A minibinder against a bacterial GIY-YIG domain-containing protein

The starting design is a 94-residue minibinder that rests a helix, several strands and their adjoining loops against a bacterial GIY-YIG domain-containing protein. All structures here are models, and every effect on binding is predicted from them rather than measured.

Target sequence: MHRTFCVYIMASRRNGTLYIGVTNDIVRRAWEHREGAVEGFTRKHGIGHLVWFEVHDNIDAAITREKLIKEWQRAWKGRLIEETNPDWRDLWWDLTDQR

Starting design: MSLKEVVKALLSKGLAGIPMNAESKEAIKSQLRSIISILNATKVLGVKRGSDLILAHESSSGKLRLVRMSAKSDEQLRGYVEALREMGFEVIEE

Here is the predicted structure of the unmutated complex.
């Protein structure tokens, strides 16, 4: 039916450690990272804030975009985030009714 | 107080945004549909403000929330506004 894929960036803090991924359920994936329920890099480095995401309706486009962003210099990743989220706000609170 | 007045008050605060990254009408509609689904929105009002399209929406709990999409050109903004209207949502100009 309708398929949604997101490329996303998690951060530990402004200008902190970044993680880039792709998911078909951004709300659930962001929650998993925030709770530390996902083993590996983001849990190890305390990376729990969703600071950027981009919506795609094609998985190949999402994966290509993810690979491209992963190879960018850190400064370019920061500028990408700041184009839509200059304050590096945790977007989780914008996606949920938890406040 | 009216919905427009509430939206204006909320617009005075900083908003996080979502990129506009679609070009064709079908892709724009697909993206907007996905965003509305992600937000779990039951009602959506578009607000055109400068180069931004603001999606004012009610959550399932009735809380009003705003999400910003900033256009890089007038053509891109027009495409998103037109798509949102074609999907049956009202878009007001500020």
């Amino acid at each position: 039916m309708h398929r949604t894929f997101c490329v996303y960036i998690m951060a530990s803090r402004r200008n902190g450690t970044l993680y880039i991924g792709v998911t078909n359920d951004i709300v659930r994936r962001a929650w998993e990272h925030r709770e530390g329920a996902v083993e590996g890099f983001t849990r190890k480095h305390g990376i729990g804030h969703l600071v950027w995401f981009e919506v795609h309706d094609n998985i190949d486009a999402a994966i290509t975009r993810e690979k491209l962003i992963k190879e960018w210099q850190r400064a370019w990743k920061g500028r990408l985030i700041e184009e839509t989220n200059p304050d590096w706000r945790d977007l989780w609170w914008d996606l949920t009714d938890q406040r | 107080m009216s919905l427009k007045e509430v939206v204006k008050a909320l617009l005075s605060k900083g908003l996080a945004g979502i990129p506009m990254n679609a070009e064709s009408k079908e892709a724009i509609k697909s993206q907007l549909r996905s965003i509305i689904s992600i937000l779990n929105a039951t009602k959506v009002l578009g607000v055109k403000r400068g180069s931004d399209l603001i999606l004012a929406h009610e959550s399932s709990s009735g809380k009003l929330r705003l999400v910003r999409m900033s256009a890089k050109s007038d053509e891109q903004l027009r495409g998103y506004v037109e798509a949102l209207r074609e999907m049956g949502f009202e878009v007001i100009e500020e």

The binder's first strand pairs with the target backbone at Thr84 and lies against Trp52, Phe53 and Glu54. Its second helix meets target His2, Thr4, Ile26, Val55 and Asp57, while its third and fourth strands and the loop between them gather around target Asp97. Each variant is built on, and compared with, the best design so far, called the template.

R68F replaces a fourth-strand arginine that hydrogen-bonds to the backbone of target Thr84. The modelled interaction becomes much weaker, and no reliable bound arrangement emerges. A phenyl ring cannot donate that hydrogen bond, which may account for the loss.

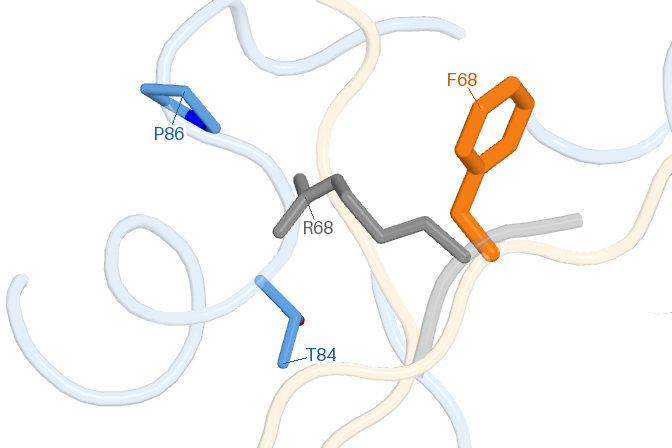
R68F overlaid on the template's pose near target Thr84 and Pro86, with the old side chain gray, the new one orange and target residues blue. Each close-up shows one of several predicted models, with close polar atoms joined by dashes; the discussion ignores those that don't recur across predictions.

L15F alters a binder loop leucine that only grazes target Thr84 and Arg89. The calculation strongly disfavors it and cannot place the binder with confidence. Such slight contacts explain little, though the rigid ring may be hard for the loop to accommodate.

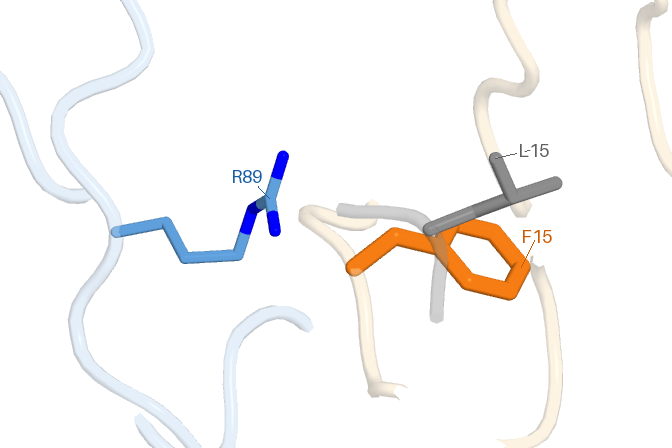
L15F beside target Arg89.

G14P and S59T come together. Binder Gly14, in a loop, hydrogen-bonds through its backbone to target Arg89, and Ser59, on the binder's third strand, hydrogen-bonds to target Asp97. The modelled interaction gets stronger, and this variant becomes the template. Pro14 lightly touches target Asp87 and Arg89, Thr59 keeps the bond to Asp97 while adding packing, and binder Lys72 gains a salt bridge to target Glu83. Proline may stiffen the loop and threonine generally suits a strand, but neither mutation can be credited alone.

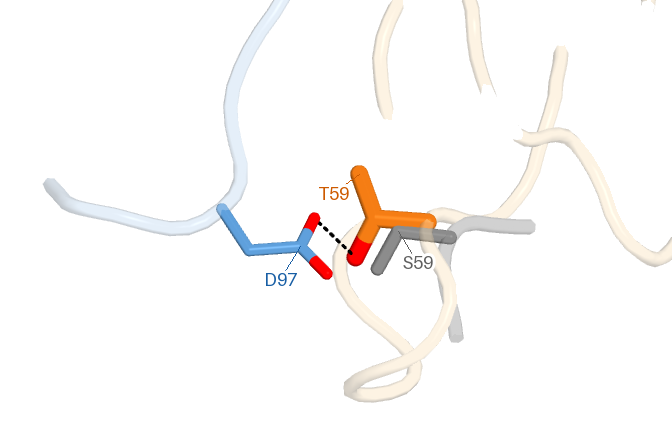
S59T beside target Asp97.

N21V changes a loop asparagine that lies against target Glu54 and hydrogen-bonds to the backbone of target Val55. By the model, the variant is less likely to bind. Valine keeps the Glu54 contact but cannot make the hydrogen bond, a plausible cause. Binder Ile35 and Ile38 settle against Val55, while the links from binder Ser34 to target His2 and from binder Lys72 to target Glu83 disappear.

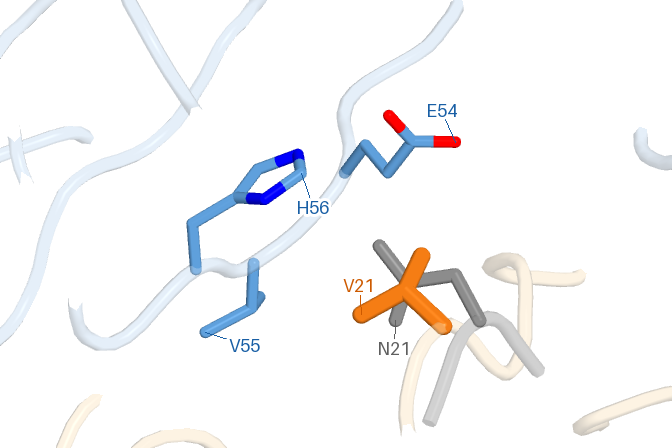
N21V with target Glu54, Val55 and His56.

P19T replaces the first-strand proline nestled among target Trp52, Glu54 and Thr84. It is heavily disfavored by the calculation, which finds no dependable pose. Proline's compact ring probably fits this spot and restrains the backbone in a way threonine cannot.

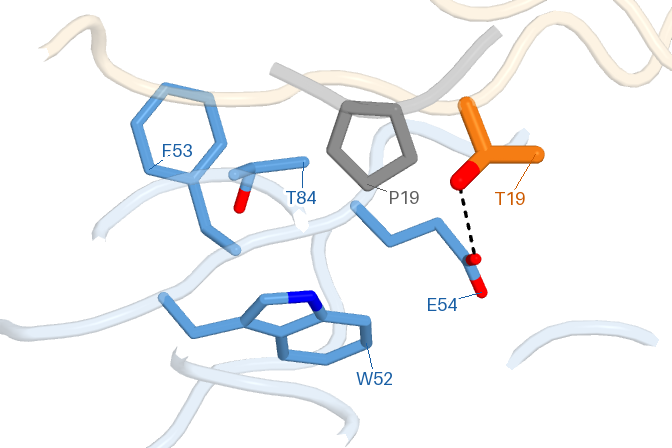
P19T among target Trp52, Phe53, Glu54 and Thr84.

N21K returns to the asparagine that contacts target Glu54 and the Val55 backbone. Binding becomes far less likely by the model, and the binder's placement is uncertain. Although a lysine might pair with Glu54, the result suggests that a short side chain bonding to the backbone matters more here than opposite charge.

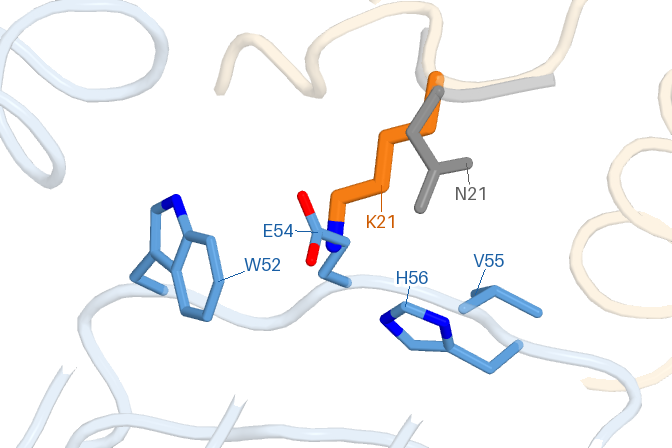
N21K overlaid on the template's pose, with target Trp52, Glu54, Val55 and His56.

A16Q is combined with R68T. Binder Ala16 sits in a loop, in glancing contact with target Thr84, Asn85, Arg89, Leu91 and Asp94, and binder Arg68 bonds to the Thr84 backbone. The modelled interaction weakens greatly, leaving no trustworthy complex. Glutamine may crowd the loop, or threonine may be too short to replace arginine's bond; the two effects cannot be separated.

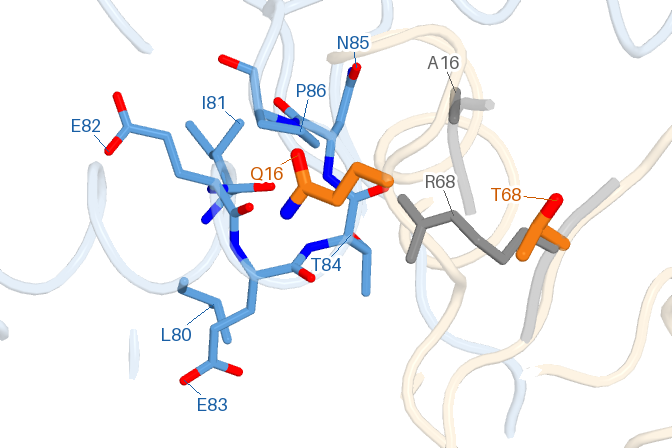
A16Q and R68T overlaid on the template's pose, along target Leu80 through Pro86.

P19I puts a branched hydrocarbon in place of the proline that meets target Trp52, Glu54 and Thr84. The calculation disfavors it sharply and yields no convincing pose. Nonpolar character alone is apparently insufficient, which points to the shape or backbone restraint of the ring.

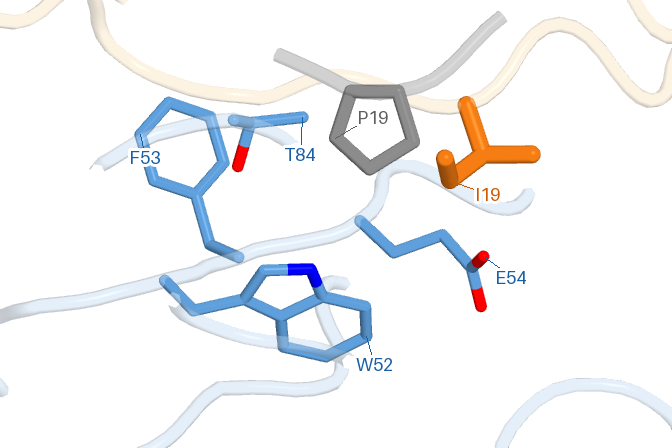
P19I among target Trp52, Phe53, Glu54 and Thr84.

P19F changes the same proline, accompanied by T59K at the threonine that bonds to and rests against target Asp97. The model makes this variant much less likely to bind and leaves its orientation unresolved. Losing proline could be enough, given the earlier replacements, so little can be concluded about the lysine.

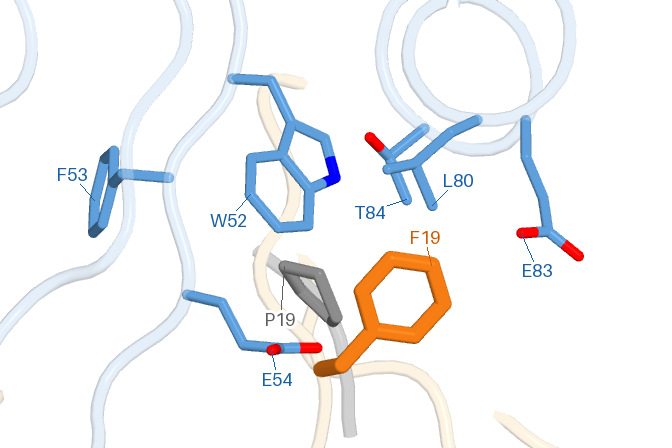
P19F with target Trp52, Phe53, Glu54, Leu80, Glu83 and Thr84.

S34H replaces a second-helix serine that hydrogen-bonds to target His2 and Thr4 and sits close against the latter. The result is a much weaker modelled interaction with no well-defined pose. An imidazole is probably too large for a site where a small hydroxyl reaches both partners.

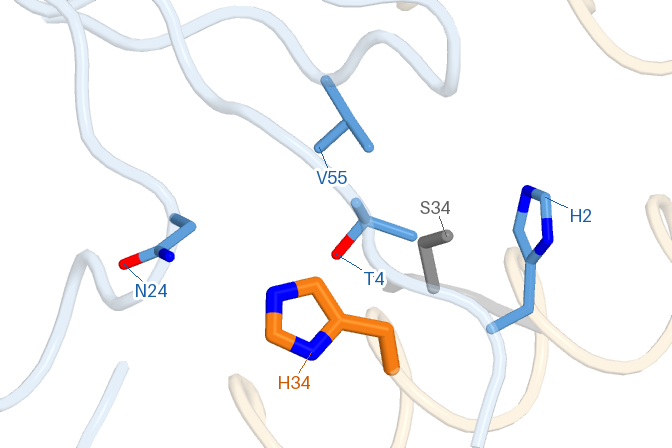
S34H with target His2, Thr4, Asn24 and Val55.

I35A shortens the next residue of that helix, which only brushes target Val55. The calculation strongly disfavors the change, and the binder no longer docks reliably. That light contact hardly explains the effect; isoleucine may also support the helix within the binder's own fold.

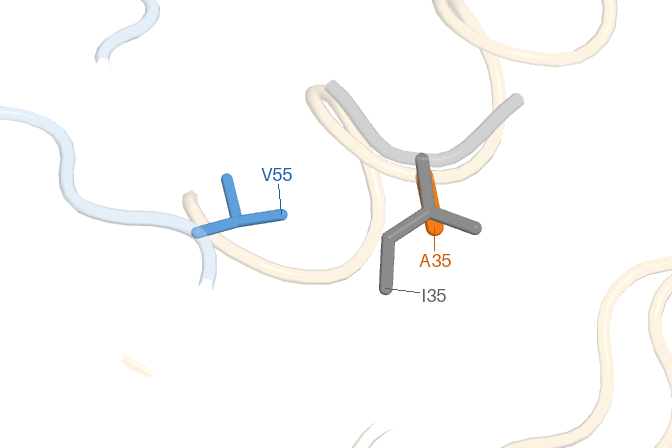
I35A beside target Val55.

N21H exchanges the asparagine at target Glu54 and Val55 for a polar ring. The modelled interaction gets weaker. Histidine nevertheless retains the Glu54 contact and the bond to the Val55 backbone, and also leans on target His56. Binder Ile35 and Ile38 gain packing against target Val55 and Thr4, respectively. These contacts do not explain the decline, and keeping the hydrogen bond is evidently not enough to match asparagine.

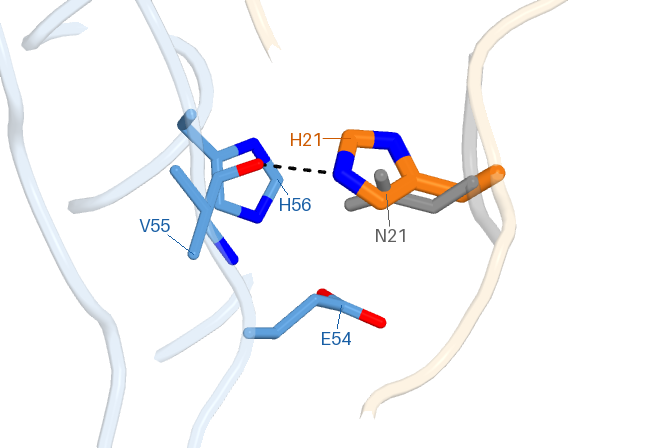
N21H with target Glu54, Val55 and His56.

R65K changes a fourth-strand arginine that, in the template, hydrogen-bonds to the backbone of target Thr96. The calculation favors the mutation, and it is carried forward. Lys65 bonds to the backbones of target Trp93, Thr96 and Arg99, and binder Ala16 now rests on target Leu91. The compact ammonium group may fit among these carbonyl oxygens better than a broad, flat guanidinium.

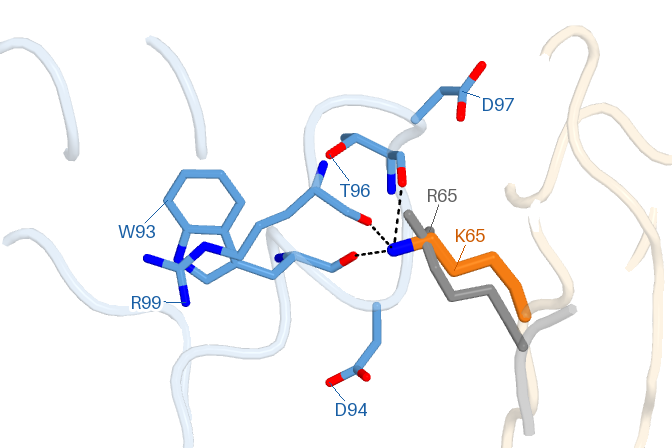
R65K with target Trp93, Asp94, Thr96, Asp97 and Arg99.

V67L lengthens a fourth-strand valine that scarcely reaches target Asp94. The modelled interaction becomes much stronger, and the variant takes over as the template. Leu67 makes light contact with target Leu91, Asp94 and Leu95. Elsewhere, the backbone of binder Gly17 gains a further hydrogen bond to target Thr84, binder Ile35 packs against target Val55, and binder Lys63 forms a salt bridge with target Asp97. Since leucine's own contacts are slight, it may act by improving how the whole binder is seated.

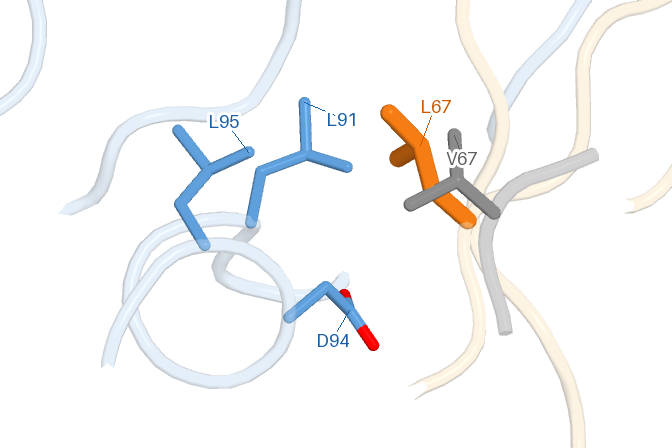
V67L with target Leu91, Asp94 and Leu95.

L66I moves the side-chain branch of the neighboring strand residue, which has only marginal contact with target Asp94. By the model, binding is far less likely. Isoleucine touches Asp94 just as lightly, but binder Ser60 and Ser61 lose hydrogen bonds to target Asp97, and binder Lys63 trades its salt bridge there for simple packing. Branching nearer the backbone may shift the strand and the loop that holds this aspartate.

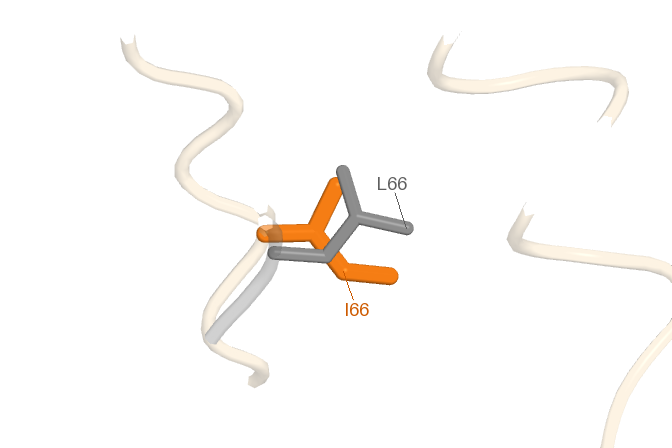
L66I, with no target residue near enough to be drawn.

L39F enlarges a second-helix leucine that lies against target Leu95. This variant is strongly disfavored by the calculation. Phenylalanine contacts both target Asp94 and Leu95, but binder Ala16 leaves target Leu91, binder Gly17 loses its added bond to target Thr84, and binder Gln31 loses its bond to the target's Val55 backbone. The ring seems to gain local contact by displacing other parts of the interface.

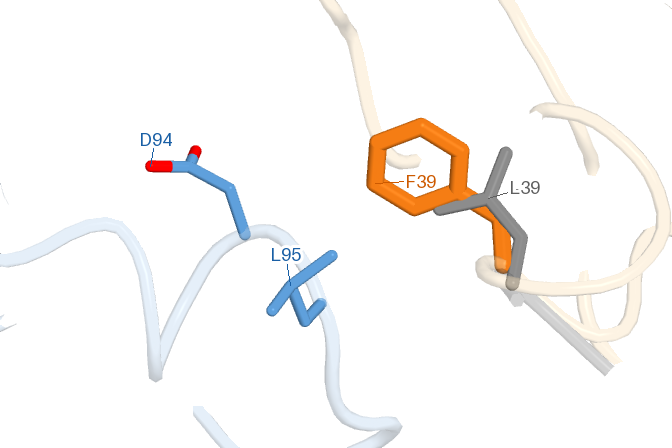
L39F with target Asp94 and Leu95.

The best design overall carries G14P, S59T, R65K and V67L. Its modelled interaction is much stronger than that of the starting design, and its interface is predicted with confidence.

Final design: MSLKEVVKALLSKPLAGIPMNAESKEAIKSQLRSIISILNATKVLGVKRGSDLILAHETSSGKLKLLRMSAKSDEQLRGYVEALREMGFEVIEE

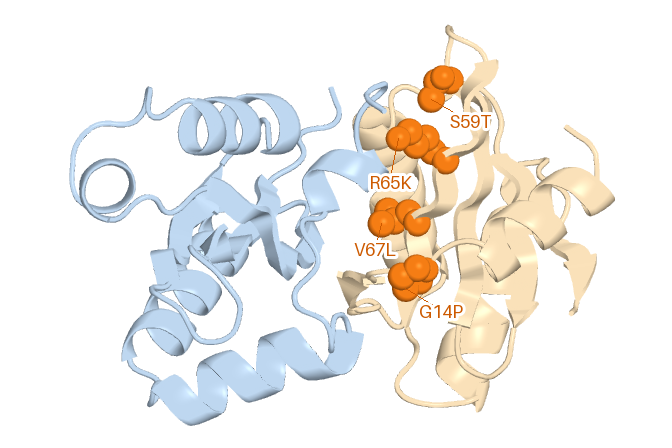
The final complex, with the target pale blue, the binder pale orange and side chains that differ from the start shown as orange spheres.

The predictions favor a binder that pairs its backbone with target Thr84 at Gly17 and sets Ile18 and Pro19 against the target's Trp52 to Glu54 stretch. They prefer closely fitted hydrogen-bonding side chains on the binder: Asn21 for the target's Val55 backbone, a small Ser34 for target His2 and Thr4, and a long Arg68 for the Thr84 backbone. Around target Asp97, the favored design places hydroxyls at binder positions 59 to 61 and a positive charge at 63, with Lys65 addressing the nearby target backbone. Binder Thr59 and Pro14 are supported only as a pair.

At the binder's nonpolar positions, the predictions favor aliphatic side chains of particular shapes: isoleucine at 35 and leucine at 39, 66 and 67. They argue against replacing Pro19 or Asn21, shortening Ile35, branching position 66 next to the backbone, or introducing the aromatic rings tried at 15, 34, 39 and 68.